A Nanobody Against a HutD Family Protein

The nanobody covered a surface of an Acidisoma HutD family protein made up of the target's N-terminal strand, a short helix, a neighboring strand and hydrophobic side chains from later in the chain. The structures were models, so every binding effect described here is a prediction and none was measured.

Target sequence: MTGWQVIRGADFQAMPWRNGGGTTWEIARGRFPDGAEAEWHWRFSLAEIASNGPFSSFPGIDRLLTVIAGQGIELKIDDAPPRRLLAGEDIAFPGEAAIGCDLLDGPTRDLNIMVDRRVARIWPGRGGRRLQAEAGLILLYAGEEVGLVADDQNLRLAPGDAVIGSAGSVGDVTEGRPVWARIERLSV

Starting nanobody: QVQLQESGGGLVAAGGSLRLSCAASGNTDRIQRMGWYRQAPGKERELVASITSDGSTNYADSVKGRFTISRDNAKNTVYLAMASLKPEDTAVYYCAALTVGLEDVDVIIFGGFNYWGQGTQVTVSS

Structure prediction before any mutation:
Amino acid sequence: MTGWQVIRGADFQAMPWRNGGGTTWEIARGRFPDGAEAEWHWRFSLAEIASNGPFSSFPGIDRLLTVIAGQGIELKIDDAPPRRLLAGEDIAFPGEAAIGCDLLDGPTRDLNIMVDRRVARIWPGRGGRRLQAEAGLILLYAGEEVGLVADDQNLRLAPGDAVIGSAGSVGDVTEGRPVWARIERLSV
Amino acid sequence: QVQLQESGGGLVAAGGSLRLSCAASGNTDRIQRMGWYRQAPGKERELVASITSDGSTNYADSVKGRFTISRDNAKNTVYLAMASLKPEDTAVYYCAALTVGLEDVDVIIFGGFNYWGQGTQVTVSS
């Protein structure tokens, strides 16, 4: 299948944080061929936040964070009023923002999608079931079993699996409630 | 569409050696990583060794120093040389490959493998 890349979640390599406050599992990252020079233009990762504390800074990067499991977090972003996020909720913010994070009750599992703002934008799916990007990618994570029809093929994802859909490909979620976003390239 | 065919399994005495081969066929130019897994009776499948297209290797702690993964890019074949075999190495060994089929982006995938062979039995007698 050339328009959809299934990523099985087994055997992800854990990257514990230096401060012991959490763990990251990188799912995938990539570059657009004609984009600005950079190691990556987009990054797709899962994290567990196990203690209160700040986020790392990523200058020039736009982030979409979604809580996918746990009892929620409260984010203090720069000087803005705190924002509470429960499971299923997302928030977008610039990567250079100063972020403080408090757990509401125990660890959370969180999906992170990042893009280089020079080359692309992120749009959360928010329960939409039609998967399509005009000039970019679909990034989808299955927190539970997910079924989808992608270019007339049935795909079944187990919890922990992910999918990348290429520009112009069309998918429809038929079962489950995945977390996903559309990444759209800016014109070159 | 990648097909993987293992060979080289069999019965061997403890302390002996075997060399497994896995030939990849089909759309092999998109293979980013290949590896070997094993599943012993009553246990979960575990990664044994992997090798990227640029030659970087990774090994399970239980086999370091005894097993060597290598590849022949011209033949699209990976090998697992197993030395100093122990009864605990008895398992079905599966070849696996990770391909990236997306053409419009350079993608690095850190997750699991998306193609699997049928497996080959390795039995190490006492």

Numbering runs sequentially along each chain, without an antibody scheme. The binder's third complementarity-determining loop, CDR3, made most of the contacts, including backbone hydrogen bonds to target Arg31, Arg29 and Ile27. In the binder's framework, Tyr37 hydrogen-bonded to target Asp11. Each candidate was made from, and compared with, the template, meaning the best design at that point. All mutations were in the binder, and in CDR3 unless noted.

The first candidate, p.Asn114Asp, replaced an asparagine that only grazed target Gln5. It was predicted to be a better binder than the starting design and became the template. Asp114 made no steady target contact. Elsewhere, binder Asp54 gained a salt bridge to target Arg29 and binder Asn58 settled against target Gln13, while binder Thr99 and Val105 each lost a contact. Any benefit was presumably indirect.

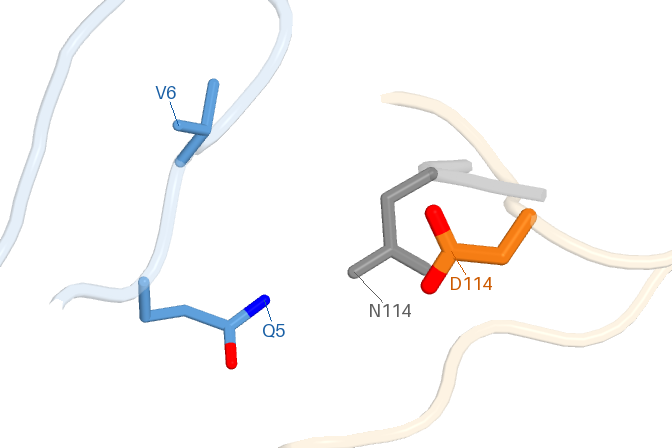
The p.Asn114Asp site beside target Gln5 and Val6, with the old side chain gray, the new one orange and target residues blue. The close-ups each come from a single predicted structure, whose polar contacts are dashed; only those that persist from model to model count as bonds in the text.

In p.Gly101Thr/p.Leu102His/p.Ile108Met, the glycine had made a backbone hydrogen bond to target Gln5, the leucine had rested on target Gly3, Trp4, Gln5 and Ile164, and the isoleucine had packed against and backbone-bonded to target Arg29. With these mutations, the target was expected to be held more weakly. Thr101 added a hydrogen bond to Gln5, but His102 left the N-terminal strand for target Ile164, Gly165 and Ser166, and Met108 kept only the backbone bond. The Asp54 salt bridge also disappeared. Lost packing may have outweighed the new polar contacts, though no mutation could be blamed individually.

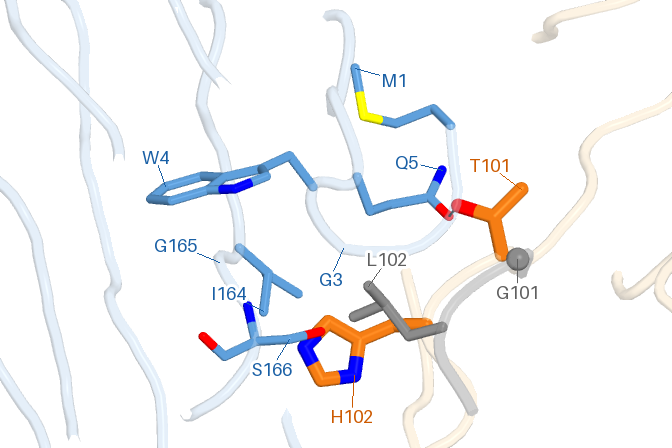
Binder p.Leu102His and p.Gly101Thr near target Trp4, Gln5, Ile164 and Ser166.

The mutation p.Ile108Phe altered the isoleucine lying against target Arg29 on its own. Binding was predicted to be poorer. Phe108 kept the backbone bond but lost the packing, and binder Asp54 lost its salt bridge to the same arginine. The rigid ring perhaps fitted badly beside that side chain.

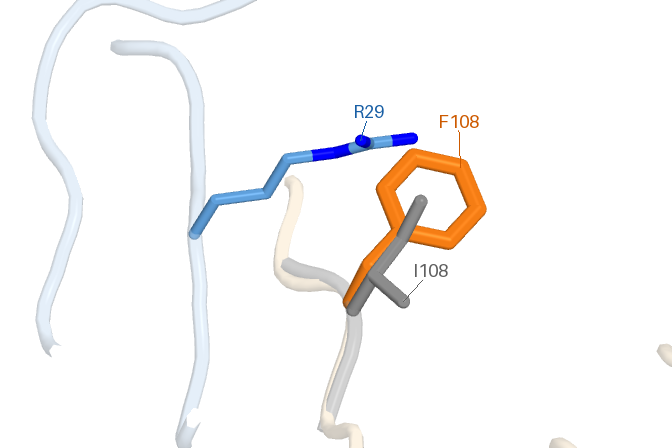
Binder p.Ile108Phe beside target Arg29.

In p.Phe110Leu, the original ring had lain across target Glu26, Ile27 and Ala28, with a backbone bond to Ile27. The computed effect on binding was unfavorable. Leu110 preserved the bond but packed only against Glu26, and binder Tyr37 lost its hydrogen bond to target Asp11. Leucine probably covered too little of the strand.

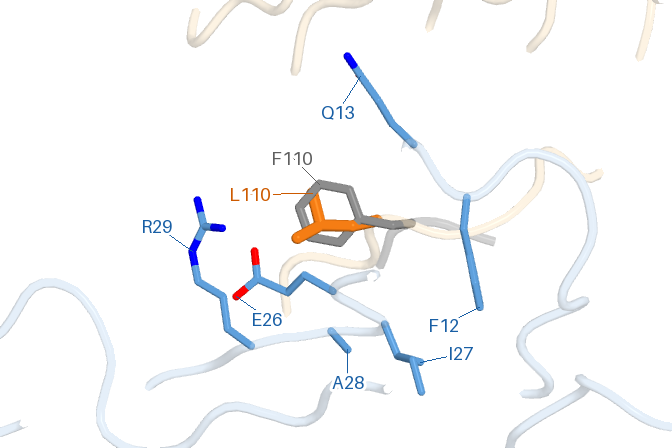
Binder p.Phe110Leu with target Glu26, Ile27, Ala28 and Arg29.

The candidate p.Phe110Ile exchanged the same strand-covering ring for a beta-branched side chain. It emerged as a far weaker predicted hit than the template. No reliable binding pose was found. Branching close to the backbone may have compounded the loss of the flat aromatic surface.

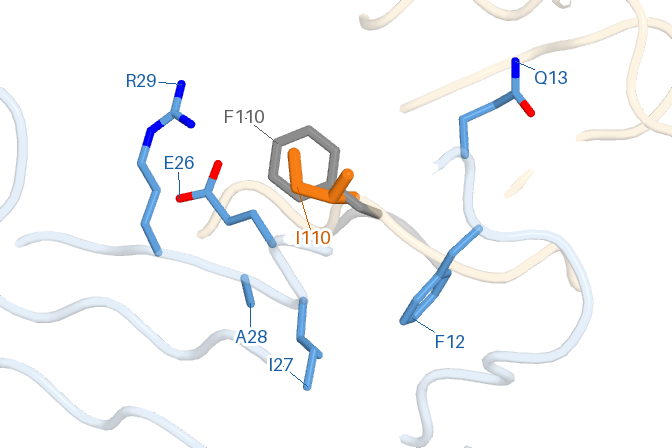
Binder p.Phe110Ile near target Glu26, Ile27, Ala28 and Arg29.

With p.Ile108Leu, the isoleucine on target Arg29 gave way to its isomer. This variant was modeled to be about as good a binder as the template, which stayed in place. Leu108 kept both the backbone bond and the packing, suggesting that the exact branching mattered little here.

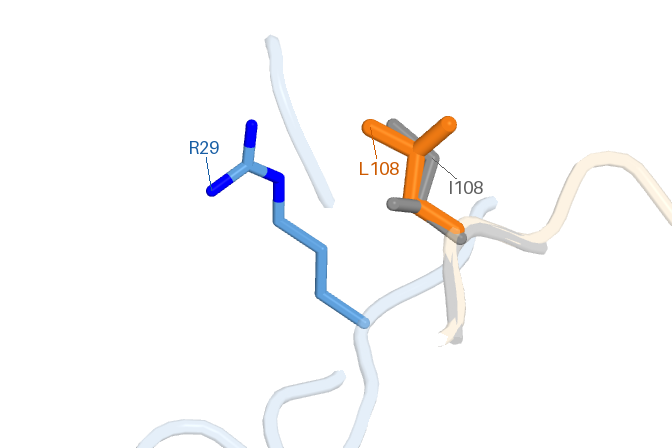
Binder p.Ile108Leu beside target Arg29.

The candidate p.Asp54Tyr/p.Asn58Leu/p.Gly111Ile changed the CDR2 residues contacting target Arg29 and Gln13, along with a glycine that skimmed target Ile7, Arg8, Ala10, Phe12 and Ile27. The target was expected to be held far more weakly. The model yielded no dependable pose. Removing the salt bridge or crowding the glycine's site could have contributed, but the effects were inseparable.

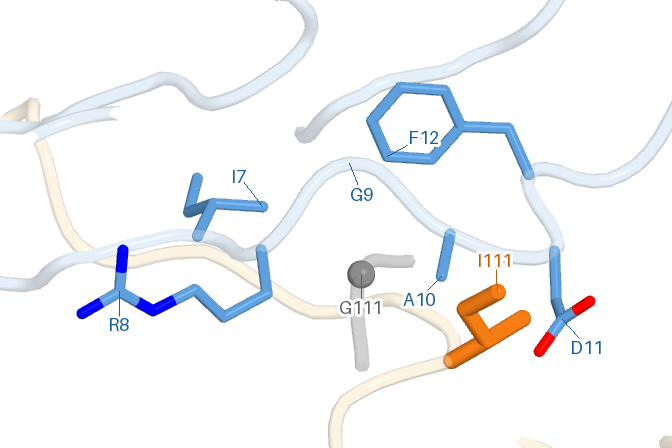
Binder p.Gly111Ile, laid onto the template's pose, near target Ile7, Arg8, Ala10 and Phe12.

In p.Gly112Thr, the glycine had shared a backbone hydrogen bond with target Arg8. Predicted binding was comparable, and the template was retained. Thr112 kept that bond and added hydrogen bonds to the backbone of target Arg8 and Ala10. Such bonds often gain little, because they replace bonds to water.

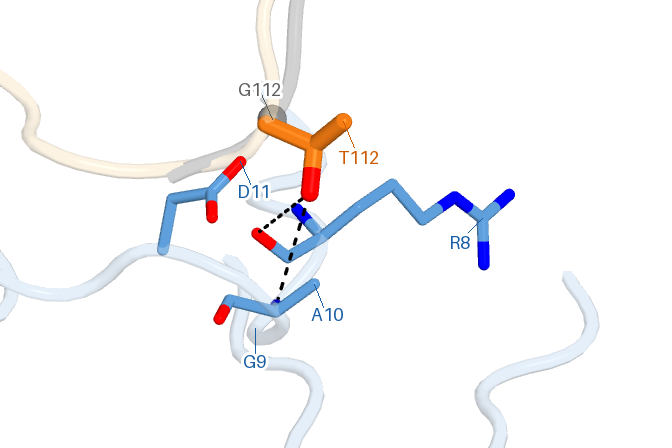
Binder p.Gly112Thr beside target Arg8, Gly9, Ala10 and Asp11.

The mutation p.Gly111Met put a long, flexible side chain where glycine had lightly brushed target Phe12 and its neighbors. The computed effect was essentially null, so it was not kept. Met111 packed against target Phe12 and Trp25, while binder Gly112 lost its bond to target Arg8 and binder Asn58 left target Gln13. There was evidently room, but gains and losses may have canceled.

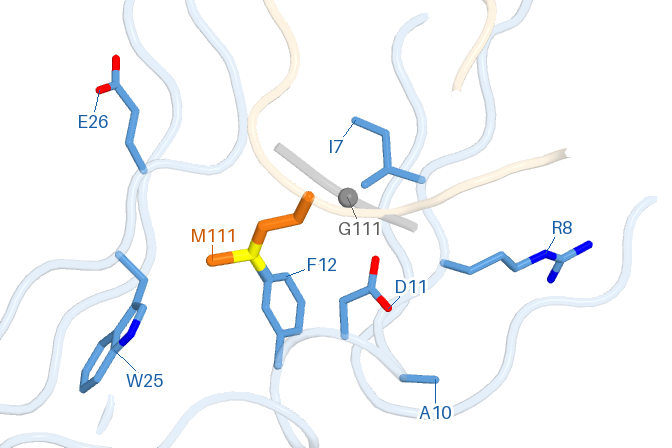
Binder p.Gly111Met with target Ile7, Phe12, Trp25 and Glu26.

In p.Ile109Glu, the isoleucine had sat against target Gln5, Ile7 and Ile164. The variant was a far weaker predicted hit. It could not be placed with confidence, plausibly because a carboxylate is costly to bury against mostly nonpolar neighbors.

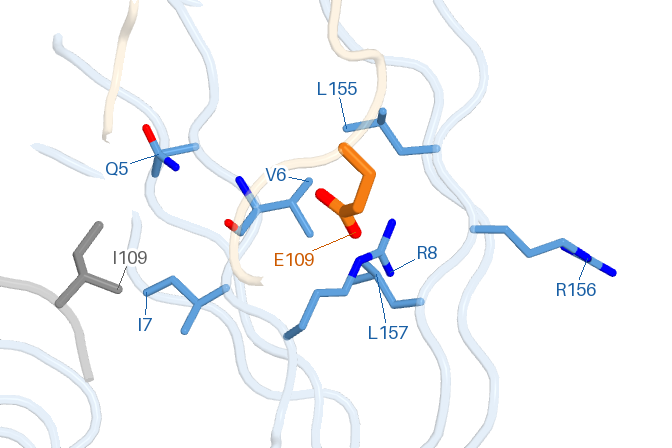
Binder p.Ile109Glu, laid onto the template's pose, near target Gln5, Val6, Ile7 and Arg8.

The mutation p.Val107Thr swapped a methyl for a hydroxyl in the valine resting on target Trp42. It was predicted to give a far worse binder. No trustworthy pose remained. Since threonine nearly matches valine in shape, polarity against the tryptophan ring was the likely problem.

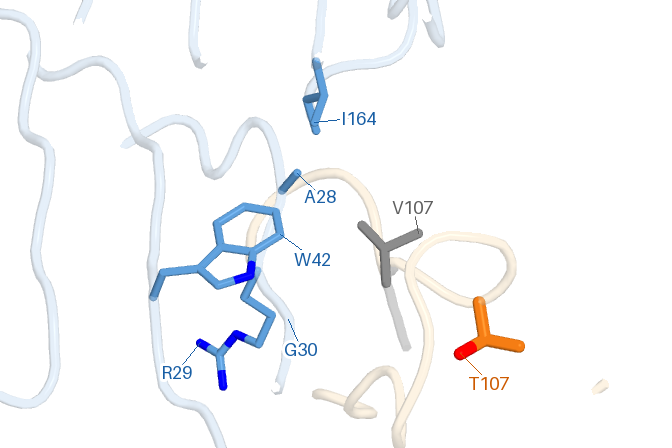
Binder p.Val107Thr near target Arg29, Gly30, Trp42 and Ile164.

The candidate p.Gly101Tyr/p.Ile108Lys/p.Gly111Leu replaced the glycine bonded to target Gln5, the isoleucine on target Arg29 and the glycine near target Phe12. The target was expected to be held more tightly, and all three mutations entered the template. The pose shifted. Tyr101 and Lys108 made only the existing backbone bonds, while Leu111 packed against target Phe12, Glu26 and Ile27. Binder Thr99 regained a backbone bond to Gln5, although binder Tyr37, Asp54 and Asn58 each lost an interaction. The leucine's hydrophobic packing offered a plausible explanation, but it was never tested alone.

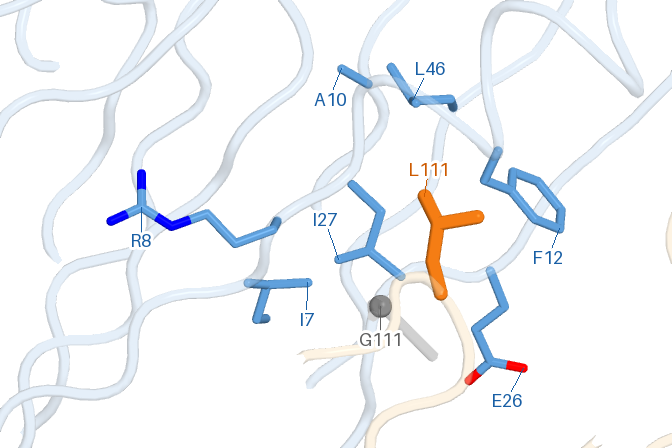
Binder p.Gly111Leu among target Ile7, Phe12, Glu26 and Ile27.

In p.Tyr101Glu/p.Val105Leu/p.Ile109Ala, the tyrosine had been backbone-bonded to target Gln5, the valine had touched target Leu137, and the isoleucine had covered target Gln5 and Ile7. Binding was predicted to be far poorer. No convincing pose emerged. Shortening residue 109 may have removed needed packing, though either accompanying mutation could also have been responsible.

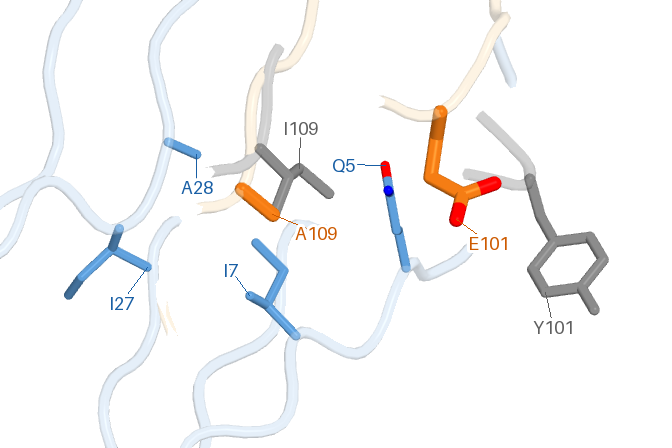
Binder p.Ile109Ala and p.Tyr101Glu near target Gln5, Ile7, Ile27 and Ala28.

The candidate p.Ile109Leu/p.Phe110Asn/p.Gly112Glu changed the isoleucine on target Gln5 and Ile7, the ring on target Glu26, Ala28 and Arg29, and a glycine by then only grazing target Ile7 and Arg8. The computed effect was strongly unfavorable. The complex could not be modeled reliably. Loss of the ring was a reasonable suspect, given the earlier single mutations at 110, but was not isolated here.

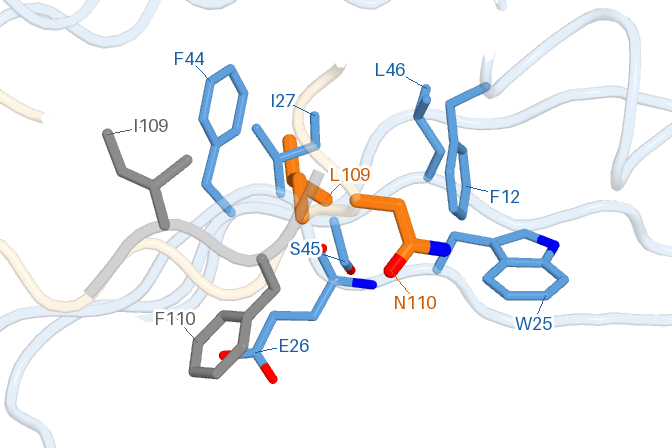
Binder p.Phe110Asn and p.Ile109Leu, laid onto the template's pose, near target Phe12, Trp25, Glu26 and Ile27.

In p.Tyr101Val, the tyrosine's only steady contact had been its backbone bond to target Gln5. The variant was a stronger predicted hit and became the template. Val101 kept the bond and also packed against Gln5. A compact side chain apparently lay against the target's N-terminal strand more readily than the large ring had.

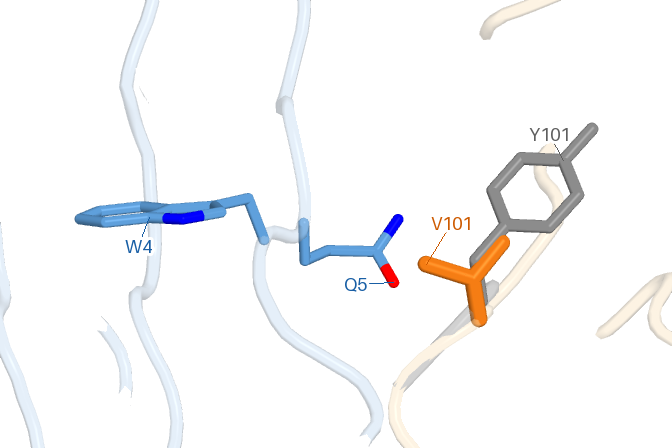
Binder p.Tyr101Val beside target Trp4 and Gln5.

The mutation p.Val107Leu lengthened the side chain that touched target Trp42. It was modeled as a far worse binder than the template. No credible pose was obtained. Together with the threonine result, this suggested a site sensitive to size and shape as well as polarity.

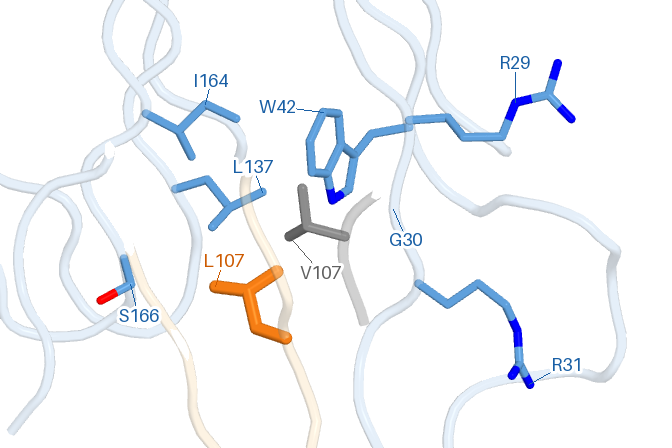
Binder p.Val107Leu, laid onto the template's pose, near target Arg29, Trp42, Leu137 and Ile164.

The mutation p.Glu103Thr replaced a glutamate with no steady target contact. The target was expected to be held far more weakly. The model found no reliable pose, which the contacts did not explain. The glutamate may have influenced the loop's shape or overall charge.

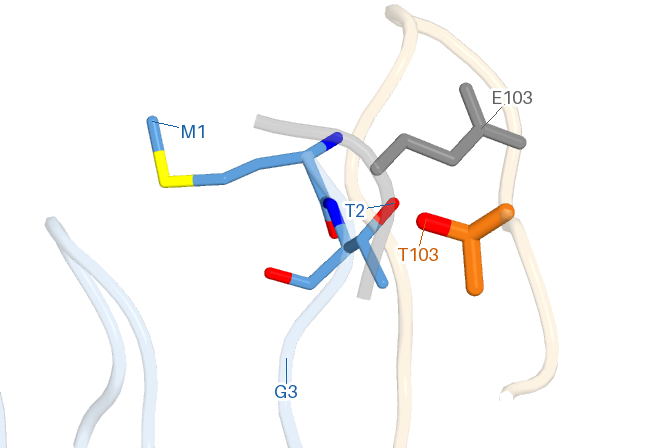
Binder p.Glu103Thr, laid onto the template's pose, near target Met1, Thr2 and Gly3.

In p.Phe110Lys, the ring had spanned target Glu26 through Arg29, with its backbone bonded to Ile27. Binding was predicted to be far poorer. No dependable pose resulted. Lysine might in principle have paired with Glu26, but a flexible, charged chain probably could not replace the broad aromatic face.

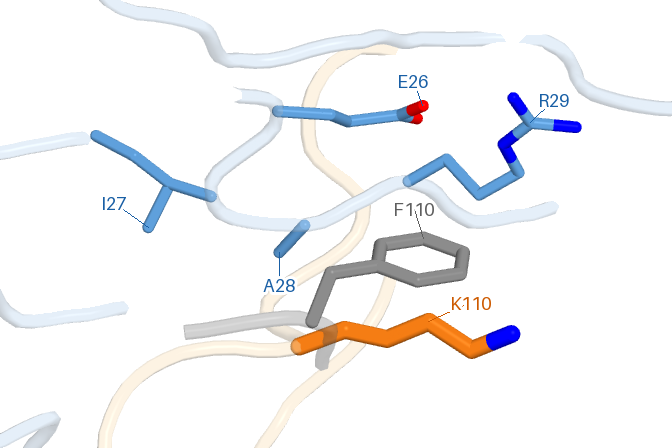
Binder p.Phe110Lys, laid onto the template's pose, with target Glu26, Ile27, Ala28 and Arg29.

The best design overall carried p.Gly101Val/p.Ile108Lys/p.Gly111Leu/p.Asn114Asp. It was predicted to bind far better than the starting nanobody, although its modeled interface was only moderately confident.

Final nanobody: QVQLQESGGGLVAAGGSLRLSCAASGNTDRIQRMGWYRQAPGKERELVASITSDGSTNYADSVKGRFTISRDNAKNTVYLAMASLKPEDTAVYYCAALTVVLEDVDVKIFLGFDYWGQGTQVTVSS

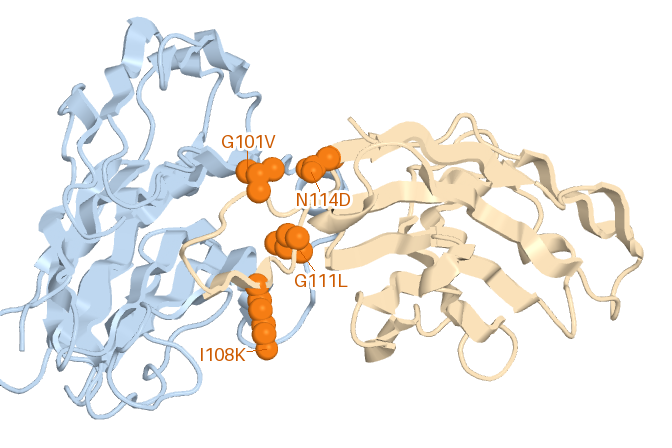
The whole final complex, with the target pale blue, the binder pale orange and side chains differing from the start shown as orange spheres.

For this target, the predictions favored a CDR3 whose backbone bonded to target Gln5, Ile27, Arg29 and Arg31, supported by closely fitted nonpolar side chains. They favored binder Val107 on target Trp42, Ile109 on target Gln5 and Ile7, the aromatic Phe110 across target Glu26 through Arg29, and the compact Val101 against target Gln5. With less direct evidence, they supported leucines at binder 102, against target Trp4 and Ile164, and at 111, against target Phe12 and Trp25. Binder Asp106 paired with target Arg31 and binder Tyr37 with target Asp11, though neither was mutated. Binder position 108 accepted leucine, and lysine in combination, but disfavored phenylalanine.

The predictions argued against a polar or larger residue at binder 107, a negative charge at 109 and any tested replacement of the ring at 110. They also favored Glu103 and Asp114, even though neither touched the target steadily.